The target is a bacterial HAD family hydrolase.

Target sequence: MSNKKIYAFDVDDTLEISKGPVPVGELRRLRLEGHVVGLCGNWAVFTNAVPGWENLVSFLGPVGTSKEEFLRQIKKYCKANEYILVGNDPAVFGGSNDRGAASAAGWRFIQEQNFANGER

Starting minibinder sequence: MKEISDDELDKIKASIMKALQTRMNELQQALDEGEVEPGEETIERIEELVDRIEELMDEFDLDEDQRTQFILLIFFAEYAIEPFDERLAKQQQ

Every structure and every effect on binding described here was predicted by computation, not measured.

Trial 1 applied Lys18Arg+Phe76Trp+Ala80Gln to the starting binder. Lys18, in helix 1, formed a salt bridge with target Glu54; in helix 3, Phe76 rested on target Leu60 and Ala80 had no steady partner. Predicted binding was greatly improved, and all three substitutions were carried forward. Arg18 kept the salt bridge and Gln80 stayed unengaged, while Trp76 spread across target Trp53, Phe59 and Leu60 and hydrogen-bonded to the Leu60 backbone. Tryptophan's larger ring and its NH donor offer a likely explanation, though that substitution was not tested alone.

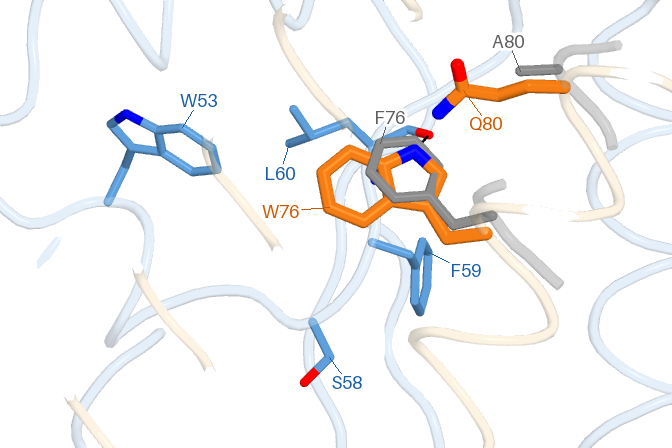
Phe76Trp and Ala80Gln near target Trp53, Ser58, Phe59 and Leu60, with old side chains in gray, new ones in orange and target residues in blue. The close-ups each come from a single predicted structure, whose polar contacts are dashed; some don't hold up in repeat predictions, and the text doesn't count them.

Trial 2 made Glu64Leu, at a helix 3 position with no lasting target contact. Compared with the best design so far, predicted binding was sharply reduced. The variant could not be placed on the target with confidence, and the contacts do not explain why.

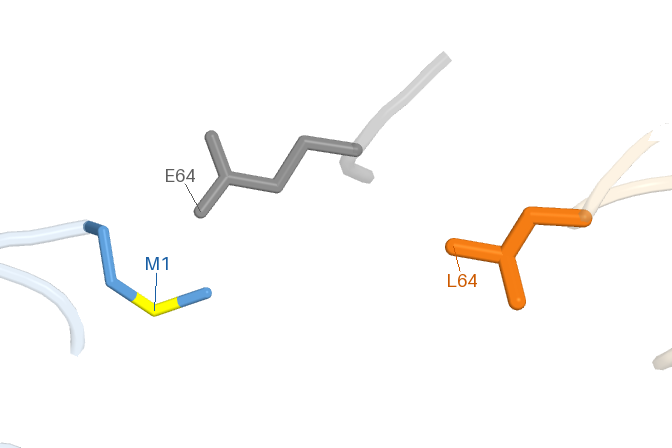
Glu64Leu, overlaid on the earlier design's pose, with target Met1.

Trial 3 combined Leu27Phe+Arg87Glu. Leu27, in helix 1, grazed target Val63, and Arg87, in helix 4, lay against target Thr65. The pair greatly reduced predicted binding, leaving no reliable bound arrangement. Either the bulkier ring or the charge reversal could have been responsible.

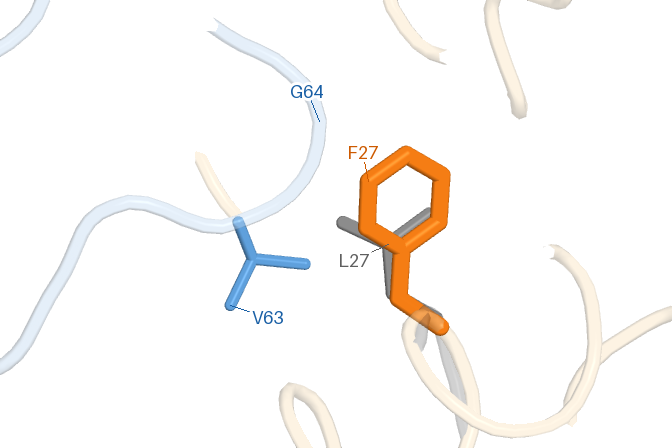
Leu27Phe beside target Val63 and Gly64.

Trial 4 tested Met24Tyr+Glu64Ile+Ile71Leu. Met24, in helix 1, nestled among target Trp43, Leu60 and Val63, while Glu64 had no steady partner and Ile71 only brushed target Tyr77. Predicted binding was much reduced, and no trustworthy complex emerged. A rigid tyrosine may fit poorly where flexible methionine sat, but a hydrophobic replacement for Glu64 had already been costly by itself.

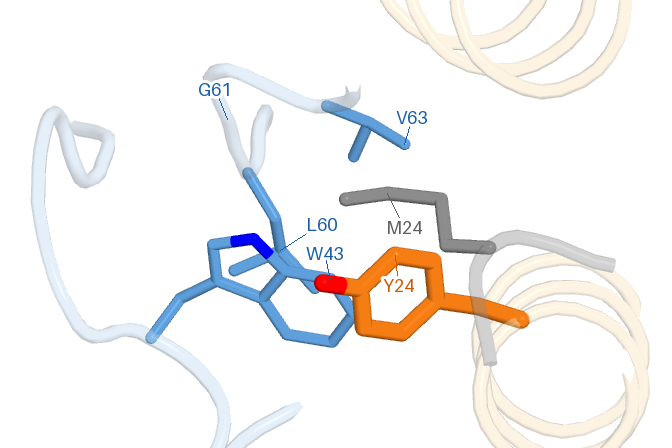
Met24Tyr among target Trp43, Leu60, Gly61 and Val63.

In trial 5, Gln69Leu replaced a helix 3 residue that hydrogen-bonded to target Ser58. The result was a large reduction in predicted binding, with the binder's placement left uncertain. Leucine is close to glutamine in size but has no polar group on its side chain, which suggests that the hydrogen bond mattered.

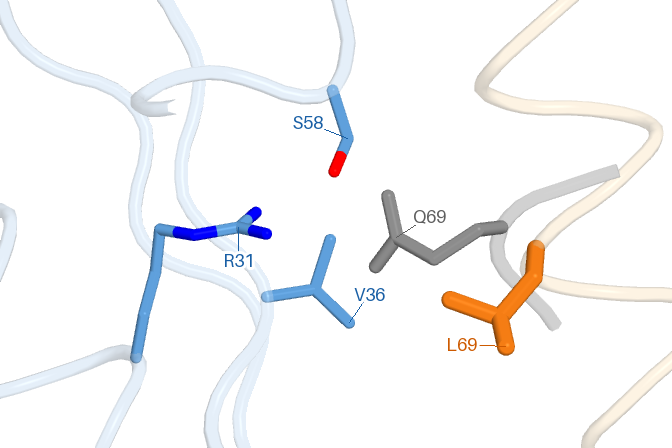
Gln69Leu with target Arg31, Val36 and Ser58.

Trial 6 introduced Asn25Ser+Phe75Tyr+Leu88Met. Asn25 leaned on target Trp43, and Leu88 lightly touched target Gly64. Phe75, in helix 3, lay along Phe70, Gln73, Ile74 and Tyr77 of a target helix. Predicted binding was reduced. Tyr75 retained only Tyr77, Ser25 scarcely reached Trp43, and Met88 stayed marginal. The added hydroxyl may have been awkward against this largely nonpolar surface, although the shorter serine could also have contributed.

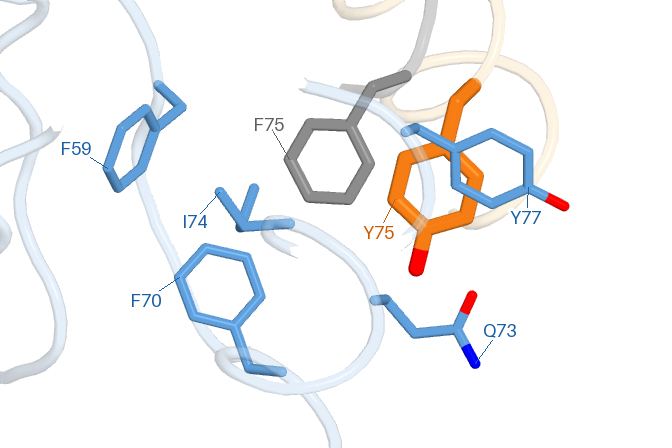
Phe75Tyr with target Phe59, Phe70, Gln73, Ile74 and Tyr77.

Trial 7 made Leu88Asp in helix 4, where leucine had skimmed target Gly64. This strongly reduced predicted binding, and no dependable pose was found. So faint a contact hardly explains the loss; perhaps aspartate, which is charged and a poor helix former, unsettled the binder itself.

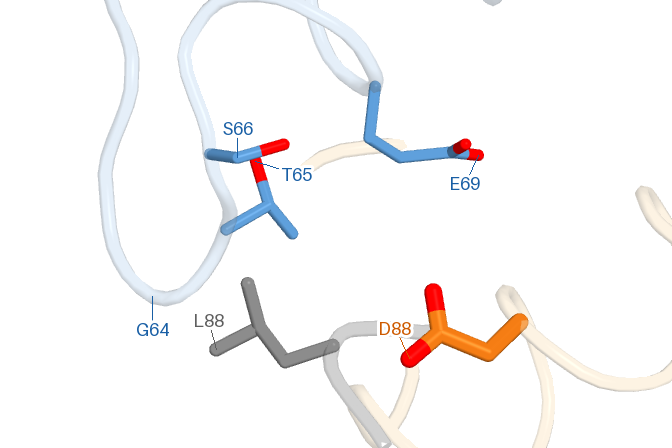
Leu88Asp, overlaid on the earlier design's pose, near target Gly64, Thr65, Ser66 and Glu69.

Trial 8 brought together Phe75Met+Glu78Asp+Glu82Asp. Phe75 lay along the target helix, Glu78 touched and hydrogen-bonded to target Tyr77, and the loop residue Glu82 had no regular partner. Predicted binding was reduced by a wide margin. Met75 lost target Phe70, Asp78 no longer held Tyr77, and Asp82 remained free. Aspartate keeps glutamate's charge with less reach, which probably explains the lost hydrogen bond, but the outcome cannot be assigned to one substitution.

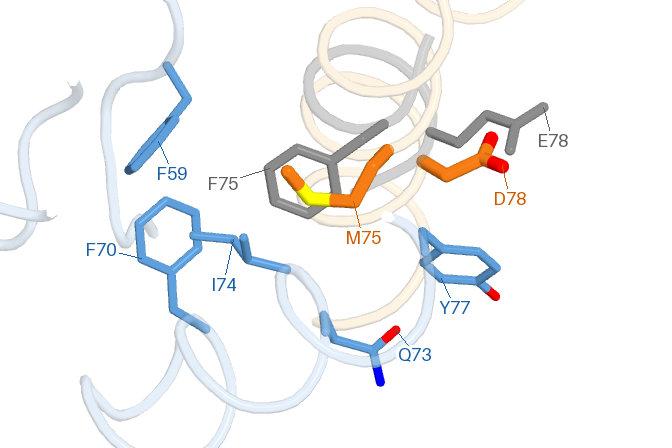
Phe75Met and Glu78Asp near target Phe70, Gln73, Ile74 and Tyr77.

Trial 9 changed the same unengaged loop position alone, with Glu82Gln. Predicted binding was improved, and this became the best design so far. Gln82 formed a hydrogen bond to target Gln73. Glutamine keeps glutamate's length, drops its charge and can donate as well as accept hydrogen bonds, which plausibly suited this polar neighbor.

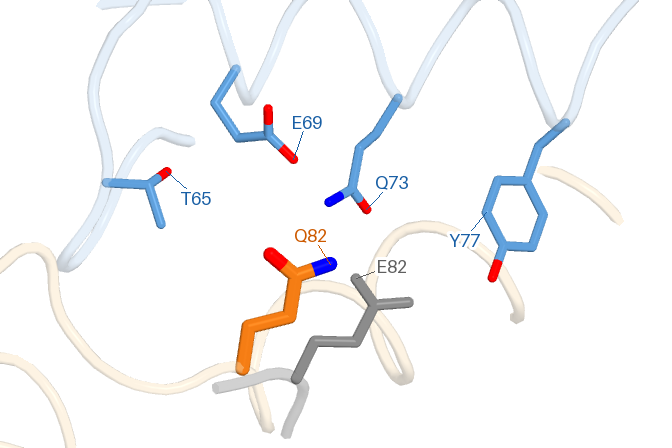
Glu82Gln with target Thr65, Glu69, Gln73 and Tyr77.

Trial 10 paired Leu72Met+Tyr79Ile in helix 3. Leu72 touched target Val36 and Cys78. Tyr79 sat against target Pro62, Thr65 and Phe70, with hydrogen bonds to Thr65 and the Val63 backbone. Together the substitutions reduced predicted binding. Met72 added target Phe59, but Ile79 gave up the target loop and its hydrogen bonds, lying instead on Phe70, Gln73 and Ile74. Losing the tyrosine's hold on that loop seems the likelier cause.

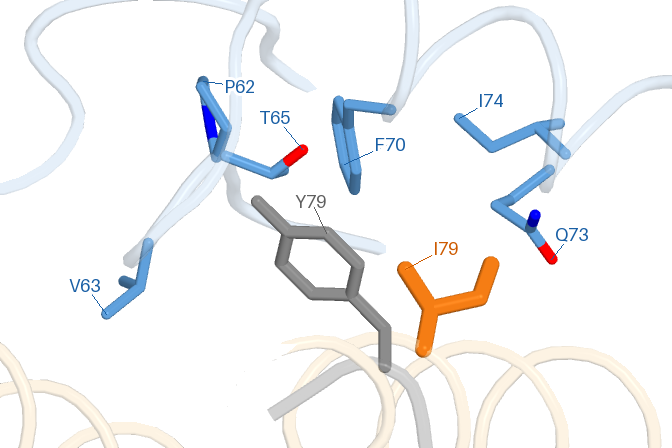
Tyr79Ile with target Pro62, Val63, Thr65, Phe70, Gln73 and Ile74.

Trial 11 altered neighbors in helix 3 with Thr68Ser+Gln69Trp. Thr68 hydrogen-bonded to target Lys4, and Gln69 to target Ser58. Predicted binding was greatly reduced. Ser68 hardly reached Lys4, and Trp69 rested against Ser58 without bonding to it. The ring's bulk apparently did not make up for the lost polar interactions.

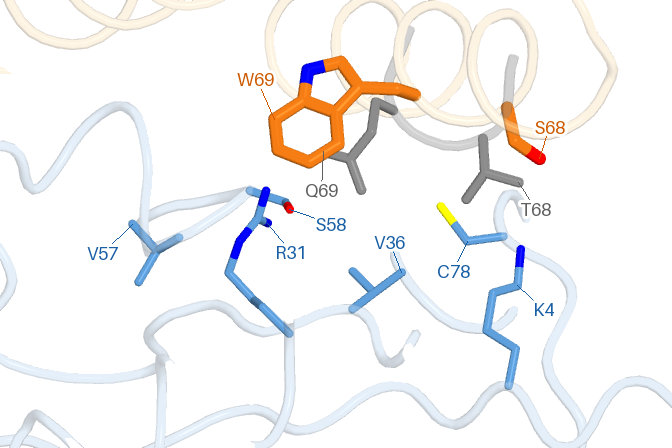
Thr68Ser and Gln69Trp near target Lys4, Arg31, Val36 and Ser58.

Trial 12 took Gln69Trp alone, again replacing the partner of target Ser58. Once more, predicted binding was heavily reduced. Trp69 made only glancing contact with target Arg31, and farther away binder Leu27 and Leu88 came off target Val63 and Thr65. With both leucine and tryptophan faring badly, this position appeared to need a modestly sized hydrogen-bonding side chain.

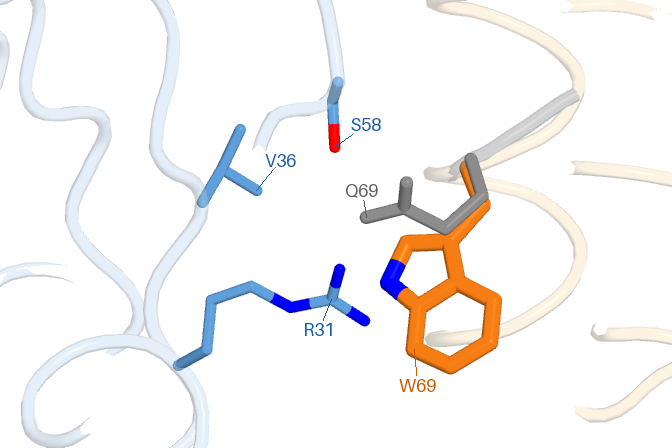
Gln69Trp beside target Arg31, Val36 and Ser58.

Trial 13 tested Arg18Val+Gln21Leu+Asp65Thr. Arg18 formed the salt bridge with target Glu54. Gln21, also in helix 1, hydrogen-bonded to target Thr47 and touched Trp53 and Leu60, while Asp65 had no steady contact in this design. A large reduction in predicted binding followed. Val18 still touched Glu54, and Leu21 met target Trp43, Thr47 and Trp53, but the salt bridge and hydrogen bond were gone. Nonpolar contact was probably a poor exchange for them.

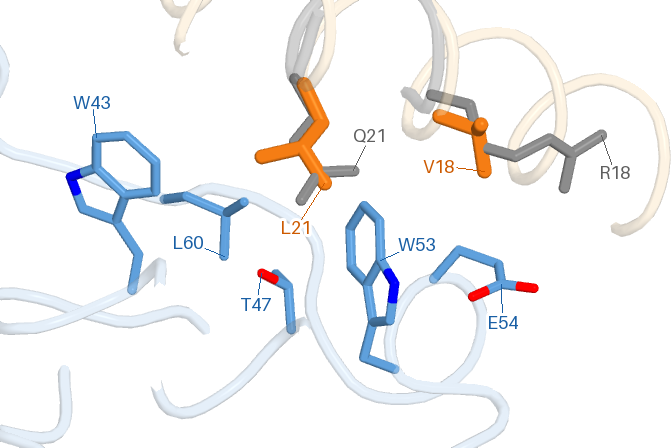
Arg18Val and Gln21Leu with target Trp43, Thr47, Trp53, Glu54 and Leu60.

Trial 14 combined Lys13His+Asn25Val+Gln69Trp. Lys13, in helix 1, sat near the like charge of target Arg31; Asn25 touched target Trp43, and Gln69 bonded to target Ser58. Predicted binding was sharply reduced. His13 gained a hydrogen bond to the backbone of target Glu54, Val25 stayed on Trp43, and Trp69 lay against Arg31. Gln69Trp alone had been enough for a large loss, so it may have masked any benefit from the others.

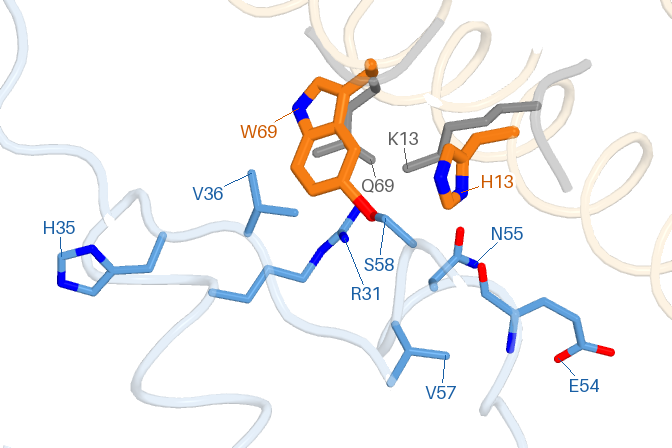
Lys13His and Gln69Trp near target Arg31, Val36, Glu54 and Ser58.

Trial 15 made Arg18Lys+Phe75Glu. Arg18 paired with target Glu54, while Phe75 contacted target Phe59 and the helix from Phe70 to Tyr77. Predicted binding was much reduced. Lys18 preserved the salt bridge, but Glu75 held only Tyr77, and the binder shifted, losing its hydrogen bonds to target Lys4 and Ser58. The likely problem was a carboxylate on a mostly hydrophobic patch, where shedding water is costly.

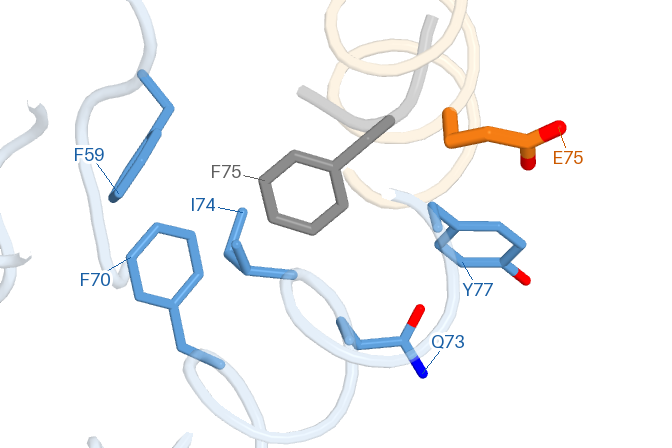
Phe75Glu with target Phe59, Phe70, Gln73, Ile74 and Tyr77.

Trial 16 introduced Gln69Trp+Tyr79Ile+Arg87Lys. Gln69 bonded to target Ser58 and Tyr79 to target Val63 and Thr65, whereas Arg87 by now had no steady partner. The combination greatly reduced predicted binding. The binder moved, Trp69 and Lys87 made no lasting contact, and Ile79 settled on the target helix. Removing hydrogen bonds at separate points along helix 3 probably let it slide.

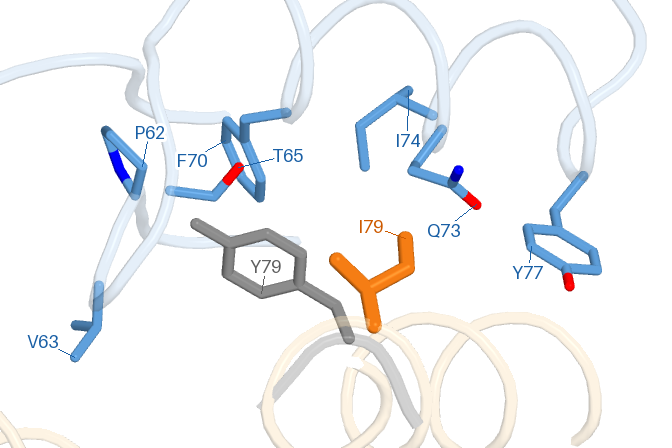
Tyr79Ile near target Pro62, Val63, Thr65, Phe70 and Tyr77.

Trial 17 isolated Tyr79Ile, at the residue that reached the target loop from Pro62 to Thr65. Predicted binding was reduced, though less severely than in the previous trial. Ile79 lay on target Phe70, Gln73, Ile74 and Tyr77, the pose shifted, and the hydrogen bonds to target Lys4 and Ser58 disappeared. This suggests that tyrosine's reach and hydroxyl helped align the whole binder helix.

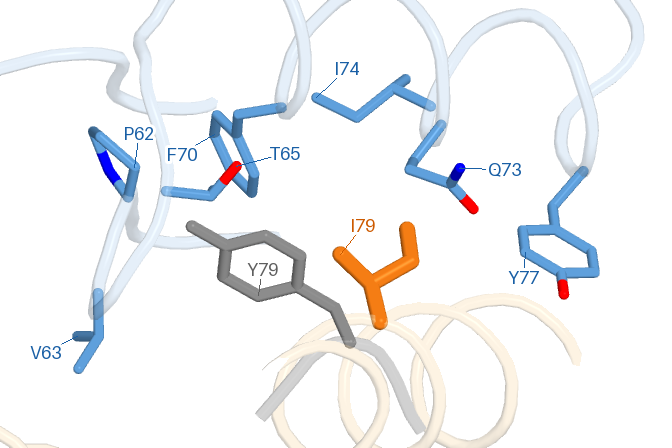
Tyr79Ile with target Val63, Thr65, Phe70, Gln73, Ile74 and Tyr77.

Trial 18 paired Leu72Met+Phe75Thr. Leu72 touched target Val36 and Cys78, and Phe75, a helical turn away, covered target Phe59, Phe70, Gln73, Ile74 and Tyr77. Predicted binding was improved, and both substitutions were kept. Met72 reached target Ile6, Val36, Ser58, Phe59, Ile74 and Cys78, while Thr75 sat on Ile74, Tyr77 and Cys78. The gain came even though binder Trp76 lost target Trp53 and binder Glu78 lost its hydrogen bond to Tyr77. The compact threonine may have made room for the flexible methionine to settle deeper, but neither substitution was tested alone.

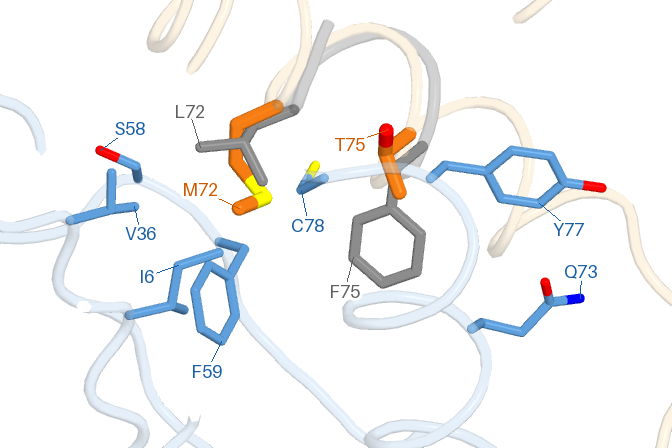
Leu72Met and Phe75Thr with target Ile6, Val36, Ser58, Phe59, Tyr77 and Cys78.

The best design overall came from trial 18 and carried Lys18Arg+Leu72Met+Phe75Thr+Phe76Trp+Ala80Gln+Glu82Gln. Its predicted binding was greatly improved over the start, and its interface was modelled with confidence.

Final sequence: MKEISDDELDKIKASIMRALQTRMNELQQALDEGEVEPGEETIERIEELVDRIEELMDEFDLDEDQRTQFIMLITWAEYQIQPFDERLAKQQQ

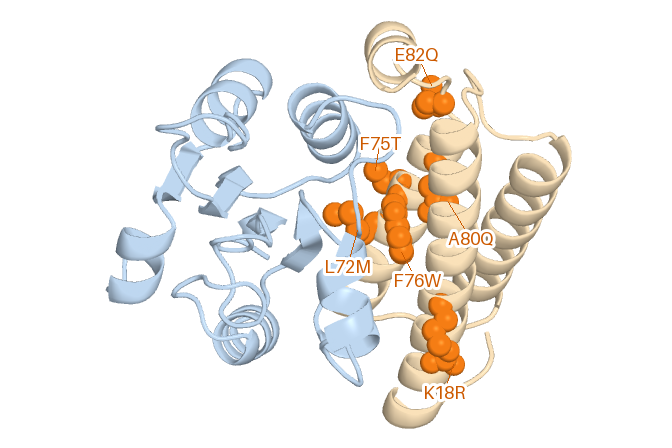
The whole final complex, with the target in pale blue, the binder in pale orange and side chains that differ from the start as orange spheres.

Against this target, the predictions favored an interface carried by binder helices 1 and 3, with hydrophobic packing held in place by hydrogen bonds. On helix 3, the clearest evidence supported Gln69 for bonding to target Ser58, and Tyr79 for bonding to the target loop at Val63 and Thr65. Between them, the favored design placed tryptophan at 76 against target Phe59 and Leu60, and paired a flexible, nonpolar methionine at 72 with a small, neutral threonine at 75, although these arrived only in combinations. Glutamine was preferred to glutamate at binder position 82, even though its bond to target Gln73 was not a steady feature of the final complex.

On helix 1, the predictions favored a positive residue at 18 facing target Glu54, glutamine at 21 bonding to target Thr47, and methionine at 24 against target Trp43, Leu60 and Val63, again on evidence from combined substitutions. They disfavored trading hydrogen-bonding or salt-bridging side chains for hydrophobic ones, as well as combinations that put tyrosine, methionine or glutamate at binder position 75. They also argued against a hydrophobic residue at binder position 64 or aspartate at 88, so a position with little target contact should not be assumed free to change.